# Side-chain swaps in a minibinder for a PLP-dependent transferase

The target is a PLP-dependent transferase from Bacillaceae.

Target sequence: MLLYIKLFKFLKGHPKVKDIYYPGDPEHPDYSIMKKQMKQAGGLLSFSLHGTKETAQHFMNQLELIKIAVSLGDTETLIQHPATMTHAVVPEEERLKMGIDNTLLRLSVGLEAWEDLKEDLEQALDKI

Starting binder sequence: QSEYRREFRRVLSLIRAVAELAEGHPFLRYAAQNRYIDTLADYAAFEQARRRGDRRRAELYMQRIRENYEGALELGDEARAAQ

Predicted structure:
Amino acid sequence: MLLYIKLFKFLKGHPKVKDIYYPGDPEHPDYSIMKKQMKQAGGLLSFSLHGTKETAQHFMNQLELIKIAVSLGDTETLIQHPATMTHAVVPEEERLKMGIDNTLLRLSVGLEAWEDLKEDLEQALDKI
Amino acid sequence: QSEYRREFRRVLSLIRAVAELAEGHPFLRYAAQNRYIDTLADYAAFEQARRRGDRRRAELYMQRIRENYEGALELGDEARAAQ
């Protein structure tokens, strides 16, 4: 809980982050409904970057601690890029209607220290 | 093979319909988006497990897709109640 709030505030305030989506935002009027509905996904944080699909791919390739993965919800912190994962399965127009733009990233936070995760994200964001 | 793909597409179609019901409710739409992405990821993993001949993993991933369908039905109920 506390780690996700710290990550949320860090990413929300970063100039290269376009949008951020986290179900644990207690200021949202739908917070209680959302928390109930998202209980199995309670460790997920979604954000998008300014730029293109290549911007997001480059960002992920700069990560040193956070691992790129298809499957989420483990002890390691993992990141997904849904546009890359699904490009052969679903047409671009369909995924865009679902809000899955070319720079959307999903982060599943593991057991690493906050400072190590922040440092990895920050250094990768500096390189895009 | 084609039955699994039809089931997968049926699940995605339900989640898209639920996301439309959740319009104006950002966290409900976010929940629908997450189920959509999870279904896509699980189907990719299902196909990989099938190609390896790993039937236990393939069954695991297809079951996760079916659970996502059930979760989407519940999310649809929440979206209707929020109207």

All structures and binding effects here are model predictions, and experiments might show something different.

1. How should a binder variant with Phe27 to Ile, Ala41 to Glu and Glu78 to Arg rank against the starting design, the first reference? It is predicted to be about level. Ile27 keeps the ring's contacts with target His28, Asp30 and Met34 but loses Pro23. Glu41 gives up target Val70 for a hydrogen bond to Gln80, a salt bridge to Arg106 and contact with Met85. Arg78 pairs with target Asp30, where glutamate paired with Lys36. Gains and losses may cancel, and the reference stays.

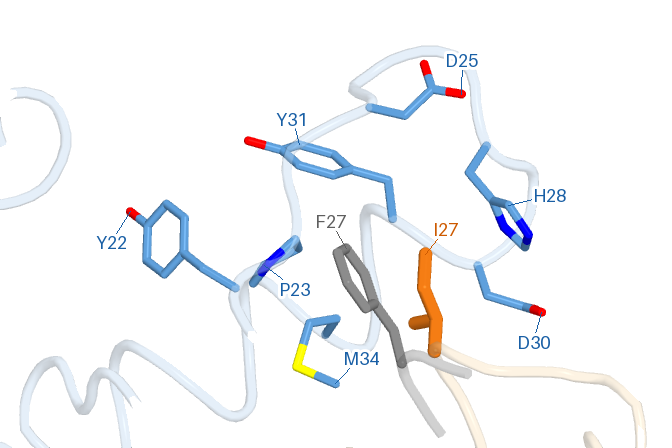
Binder Phe27 (gray) to Ile (orange), with target residues including Pro23, His28, Asp30 and Met34 in blue. These views use one predicted model apiece and draw its polar contacts as dashes; some don't hold up in repeat predictions, and the text doesn't count them.

2. Do Phe27 to Tyr, Arg29 to Gln and Ile37 to Val reduce the binder's affinity? Yes, predicted affinity decreases. Tyr27 and Val37 touch the same target residues as before, but Gln29 loses arginine's hydrogen bond to the backbone of target Lys97. Its shorter reach is a plausible cause, although the smaller valine could also fit less snugly.

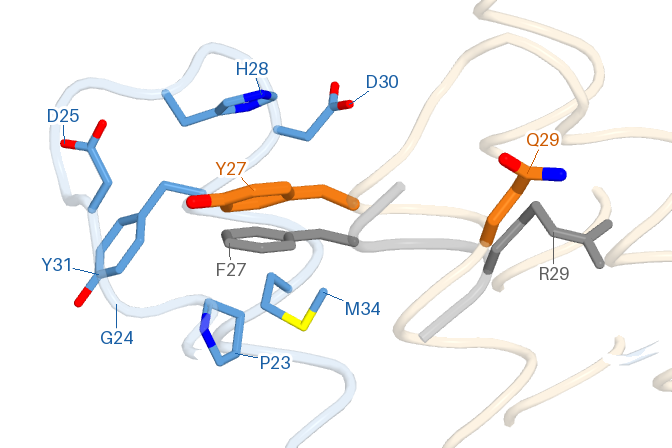
Binder Phe27 to Tyr and Arg29 to Gln, with target Pro23, His28, Asp30 and Met34.

3. Do the binder swaps Leu12 to Asn, Phe27 to Met and Leu28 to Gly leave binding unchanged? No, predicted binding drops sharply, and the variant cannot be placed reliably on the target. In the reference, Phe27 lies against target Pro23, His28, Asp30 and Met34, Leu28 meets target Ile33, and Leu12 grazes target Val90. Losing nonpolar surface probably hurts, and glycine may also loosen the binder's second helix.

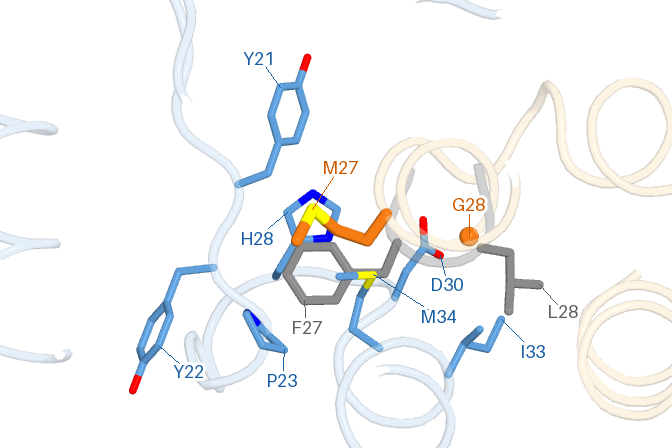
Binder Phe27 to Met and Leu28 to Gly, with target Pro23, His28, Ile33 and Met34.

4. Does changing binder Arg5 to Glu, Val11 to Thr and Tyr30 to Trp damage binding? It doesn't; modelled binding improves, and this variant becomes the reference. Tyr30 touches target Tyr21, Pro23 and Met34 and hydrogen-bonds to Ser46, whereas Trp30 rests against target Tyr21, Gln37 and Ala41. Binder Phe8 also gains target Val90, while binder Asn34 adds contact with target Leu44 and a backbone hydrogen bond to Arg106. Positions 5 and 11 hardly engage the target here, so the broader ring is the likeliest contributor, though it is not tested alone.

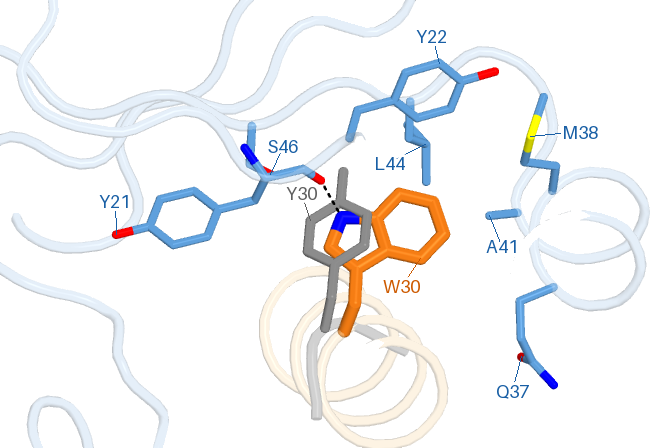
Binder Tyr30 to Trp, with target Tyr21, Gln37, Ala41 and Ser46.

5. What is the verdict on binder Arg9 to Glu with Ile37 to Lys: tighter, looser or the same? Much looser, by prediction, with no dependable bound structure. In the reference, Ile37 nestles against target Pro82, Ile100 and Arg106, and Arg9 touches target Val89. Lysine would bring a positive charge into a largely nonpolar spot beside an arginine, which may be costly. The charge reversal at position 9 could add to the harm.

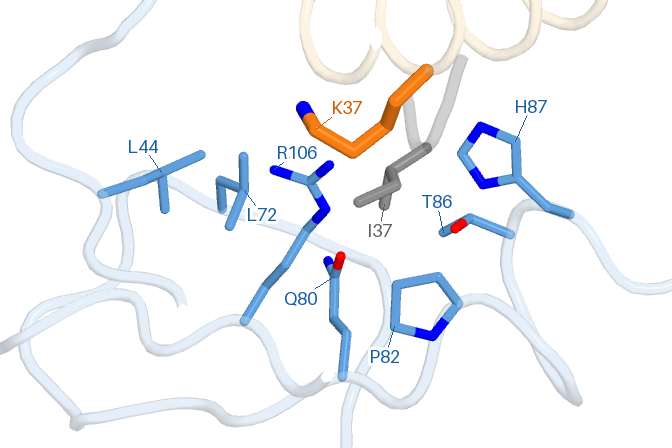
Binder Ile37 to Lys, with target Pro82, Thr86 and Arg106.

6. How does a binder with Tyr43 to Arg and Ala44 to Gly compare with the reference in affinity? It is predicted to match closely and is not carried forward. Tyr43 only brushes target Ala88, as Ala44 does target Met85, and neither replacement makes a lasting contact. Elsewhere, binder Trp30 gains a hydrogen bond to target Ser46 while some packing is lost. The swapped side chains seem to contribute little in this reference.

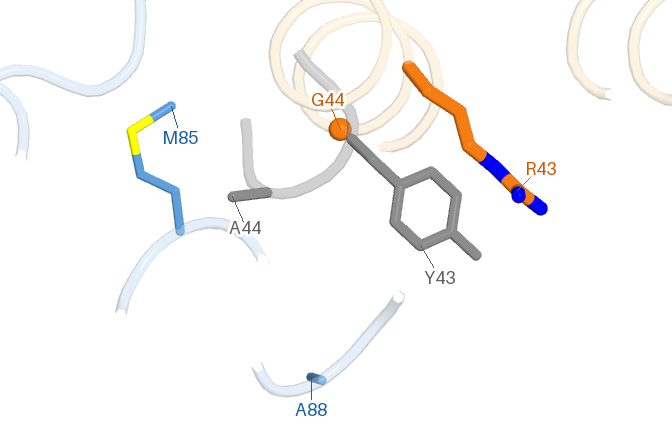
Binder Tyr43 to Arg and Ala44 to Gly, with target Met85 and Ala88.

7. Where should the variant with binder Pro26 to Lys and Leu40 to Gln rank? Far below the reference in predicted binding, with its placement left uncertain. Pro26 only skims target Asp30, and Leu40 lightly touches target Pro82, Met85, Thr86 and Val90. Such faint contacts do not explain so large a loss. Glutamine may suit that mostly nonpolar patch poorly, or proline may help shape the start of the binder's second helix.

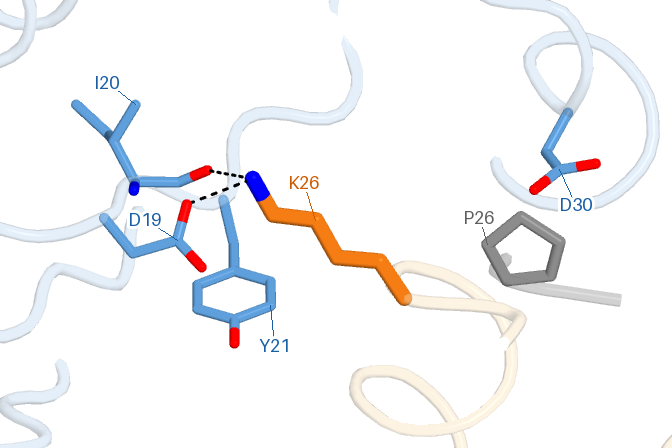
Binder Pro26 to Lys, with target Asp19, Tyr21 and Asp30.

8. Do Gln33 to Asn and Ile37 to Val reduce the binder's affinity? Yes, computed affinity falls steeply. Gln33 hydrogen-bonds to the backbone of target Met98 and Gly99, but the shorter Asn33 loses the bond to Gly99. Val37 keeps target Arg106 and picks up Thr86 while leaving Pro82 and Ile100. The whole binder shifts as well. Both swaps preserve chemical character and remove just one carbon, which suggests that reach matters here.

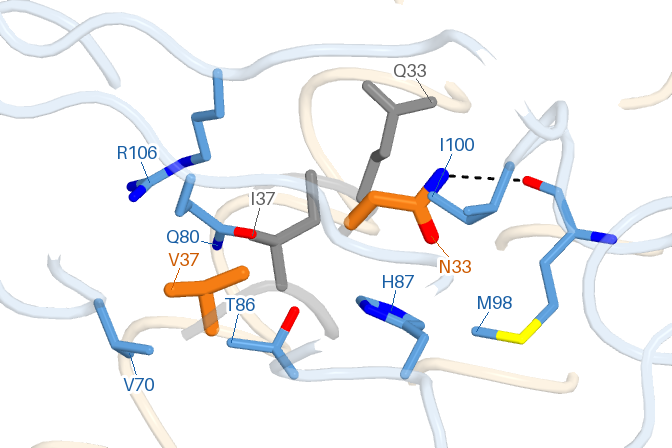
Binder Ile37 to Val and Gln33 to Asn, with target Thr86, Met98, Ile100 and Arg106.

9. Is binding unchanged by the binder swaps Ser13 to Asp and Asn34 to Gln? No, predicted binding goes up, and both swaps enter the new reference. Gln34 keeps a hydrogen bond to target Arg106, though asparagine's backbone bond and its contact with target Leu44 disappear. Binder Leu40 now settles against target Met85. Asp13 replaces a serine with no lasting contact and lies near target Glu94, where like charges should repel. These contacts do not clearly explain the gain; perhaps the longer glutamine lets the helix sit better.

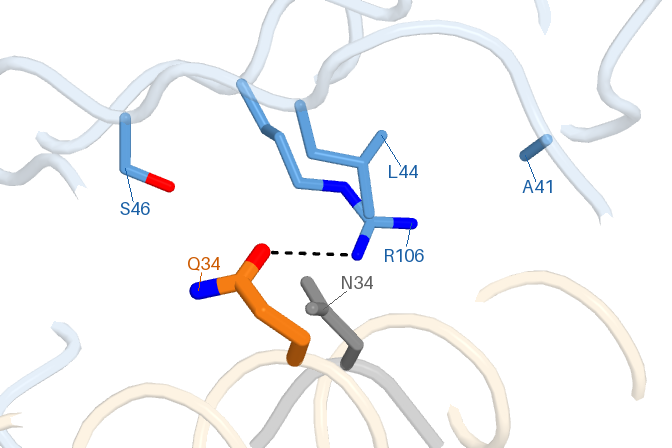
Binder Asn34 to Gln, with target Leu44, Ser46 and Arg106.

10. Does changing binder Gln34 to Glu, Gln48 to Ile and Glu78 to Val damage binding? It does; modelled binding suffers greatly. The new contacts look attractive: Glu34 forms a salt bridge with target Arg106 and a hydrogen bond to Ser46, and Val78 keeps target Ile33 while adding Gln37. However, Ile48 loses a faint touch on target Val70, and binder Leu40 leaves target Met85. One possibility is that stripping water from the charged Glu34 costs more than its salt bridge repays.

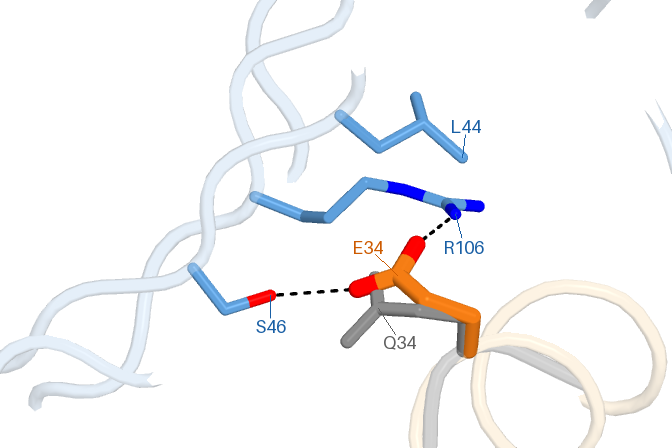
Binder Gln34 to Glu, with target Leu44, Ser46 and Arg106.

11. Is binding tighter, looser or the same with binder Arg9 to Trp, Leu40 to Val and Gly71 to Ser? Looser, the prediction says. Trp9 touches target Val90 but gives up arginine's salt bridge to Glu94 and hydrogen bond to the Val89 backbone. Val40 meets target Thr86 and Val89 in place of Met85, and Ser71 makes no lasting contact. Binder Phe8 and Leu12 also lose target Val90, so a poorer hold on this loop may be responsible.

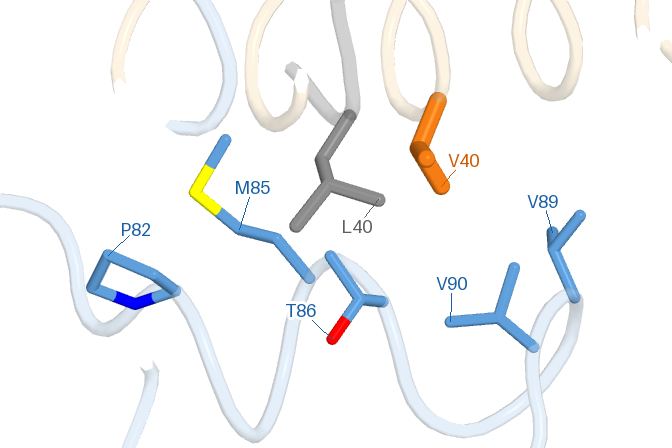
Binder Leu40 to Val, with target Met85, Thr86 and Val89.

12. How does the affinity of a binder with Arg16 to Gln and Tyr36 to Thr compare with the reference? It is predicted to fall far short. Arg16 lies along target Glu94 and Met98 and forms a salt bridge with the glutamate, whereas neutral Gln16 only grazes target Lys97 and Met98. Thr36 still reaches target Met98 and Ile100, with less surface to offer than a ring. Binder Ala19 and Arg29 also lose their contacts nearby, suggesting that this whole patch loosens.

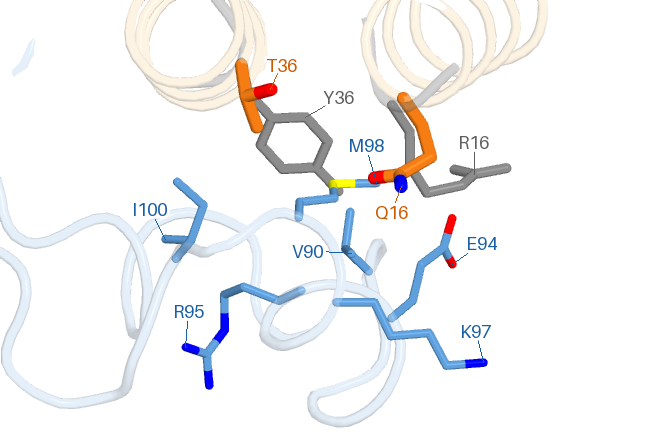
Binder Tyr36 to Thr and Arg16 to Gln, with target Glu94, Lys97, Met98 and Ile100.

13. How should the variant with binder Arg16 to Pro, Tyr43 to Phe and Tyr61 to Ile be ranked? Far below the reference in computed binding. Pro16 retains target Met98 but loses the salt bridge to Glu94. Phe43 drops tyrosine's contact with target His87, and Ile61 loses a slight touch on target Ser71. Proline lacks the backbone hydrogen that a helix relies on and may distort the binder's first helix, consistent with its Phe8 and Leu12 coming off target Val90.

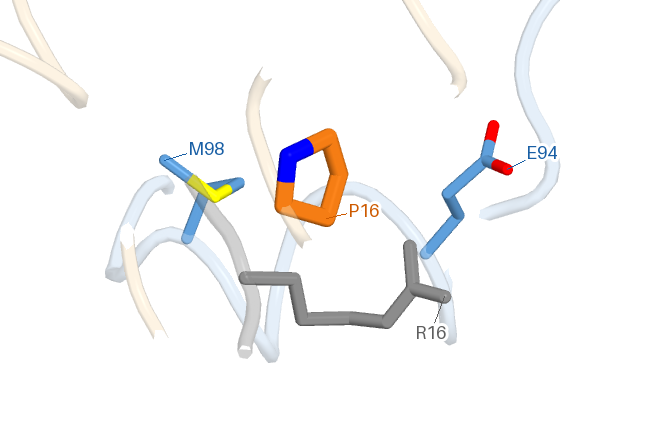
Binder Arg16 to Pro, with target Glu94 and Met98.

14. Do Arg35 to Gln, Tyr36 to Arg and Tyr43 to Phe lower the binder's affinity? Yes, expected affinity decreases greatly, and no trustworthy complex emerges. In the reference, Arg35 hydrogen-bonds to target Gln37, Tyr36 covers target Met98 and Ile100, and Tyr43 meets target His87. A charged arginine is probably a poor substitute for a ring against methionine and isoleucine, though the other swaps may share the blame.

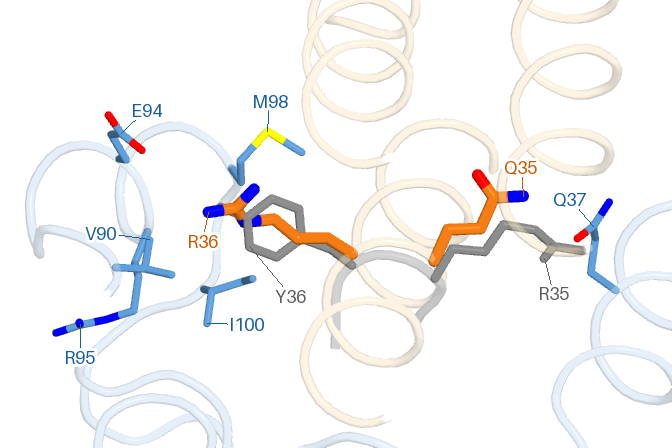
Binder Tyr36 to Arg and Arg35 to Gln, with target Gln37, Met98 and Ile100.

15. Do the binder swaps Arg29 to Lys, Gln34 to Asp and Arg55 to Asp leave binding unchanged? No, predicted binding goes down. Lys29 keeps the positive charge yet loses the hydrogen bond to the backbone of target Lys97. Asp34 replaces the hydrogen bond to target Arg106 with a salt bridge, and binder Leu40 exchanges target Met85 for Val90. Position 55 has no lasting contact before or after, so the other swaps are likelier causes.

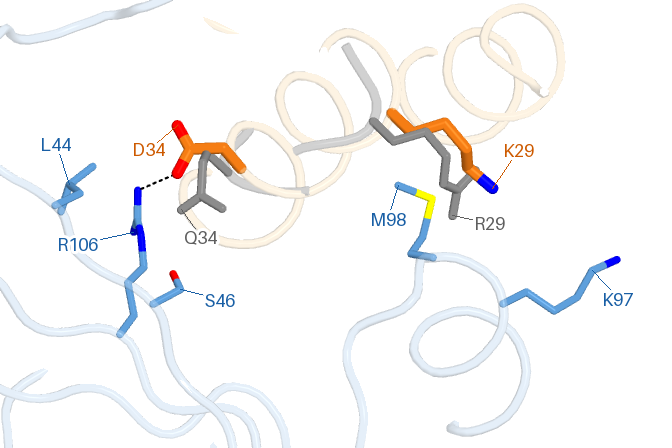
Binder Gln34 to Asp and Arg29 to Lys, with target Lys97, Met98 and Arg106.

16. Is binding harmed by changing binder Gln33 to Ala and Tyr61 to Phe? It is; modelled binding suffers badly. Ala33 only brushes target Met98 and Ile100, and its methyl group cannot reproduce glutamine's hydrogen bonds to the backbone of target Met98 and Gly99. Position 61 skims target Ser71 with either ring. Together with the earlier asparagine variant, this points to binder Gln33 as an anchor.

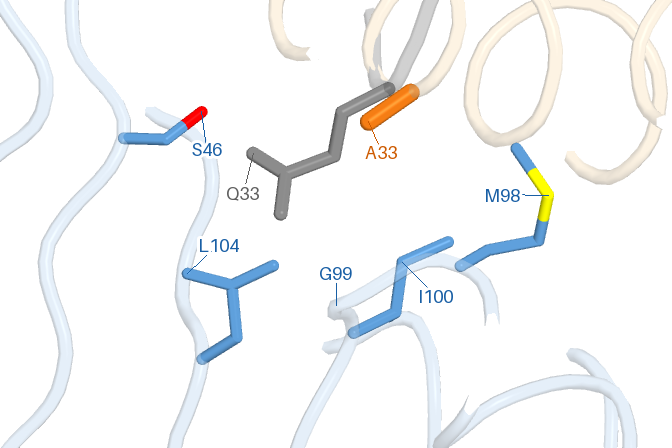
Binder Gln33 to Ala, with target Met98, Gly99 and Ile100.

17. What is the verdict on binder Leu12 to Ala, Leu28 to Arg and Gln34 to Glu: tighter, looser or the same? Far looser, as predicted. Ala12 no longer reaches target Val90, while Arg28 still touches target Ile33 but brings a charge to that nonpolar contact. Glu34 forms a salt bridge with target Arg106, and binder Leu40 again leaves target Met85. Every variant with an acid at position 34 shows this pattern and fares worse, although each carries other swaps.

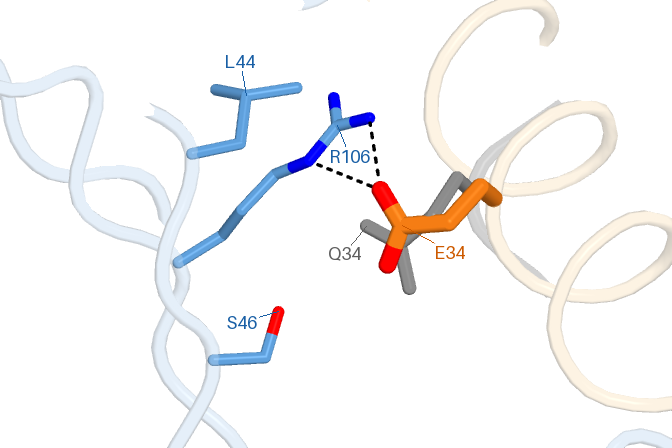
Binder Gln34 to Glu, with target Leu44, Ser46 and Arg106.

The best design overall is variant 9, which is predicted to bind far better than the start and has a confidently modelled interface. It carries Arg5 to Glu, Val11 to Thr, Ser13 to Asp, Tyr30 to Trp and Asn34 to Gln.

Final binder sequence: QSEYEREFRRTLDLIRAVAELAEGHPFLRWAAQQRYIDTLADYAAFEQARRRGDRRRAELYMQRIRENYEGALELGDEARAAQ

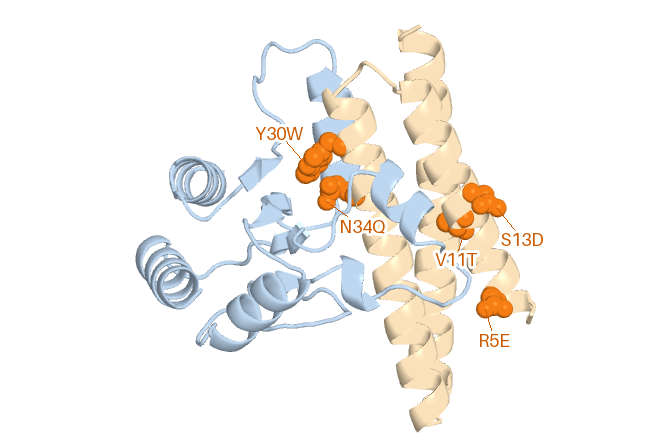
The whole final complex, with the target pale blue, the binder pale orange and side chains that differ from the start as orange spheres.

The predictions favor an interface carried by the binder's second helix, though each position's role is inferred from swaps made in groups. At its center, they favor Gln33, long enough to bond to the backbone of target Met98 and Gly99; an aromatic Tyr36 over target Met98 and Ile100; and nonpolar Ile37 and Leu40 against target Pro82 and Met85, respectively. Target Arg106 is best met by a neutral Gln34, alongside the salt bridge from binder Asp38, which is never varied. Near the start of the helix, the favored design has a broad Trp30, a bulky nonpolar residue at 27 and Arg29 reaching the backbone of target Lys97. From the first helix, Arg9 and Arg16 pair with target Glu94, while Phe8 and Leu12 cover target Val90.

The predictions argue against shortening binder residues 33, 36 or 37, putting charges at 36 or 37, making 40 polar, or replacing Arg16. They also disfavor an acid at binder position 34, even though it adds a salt bridge.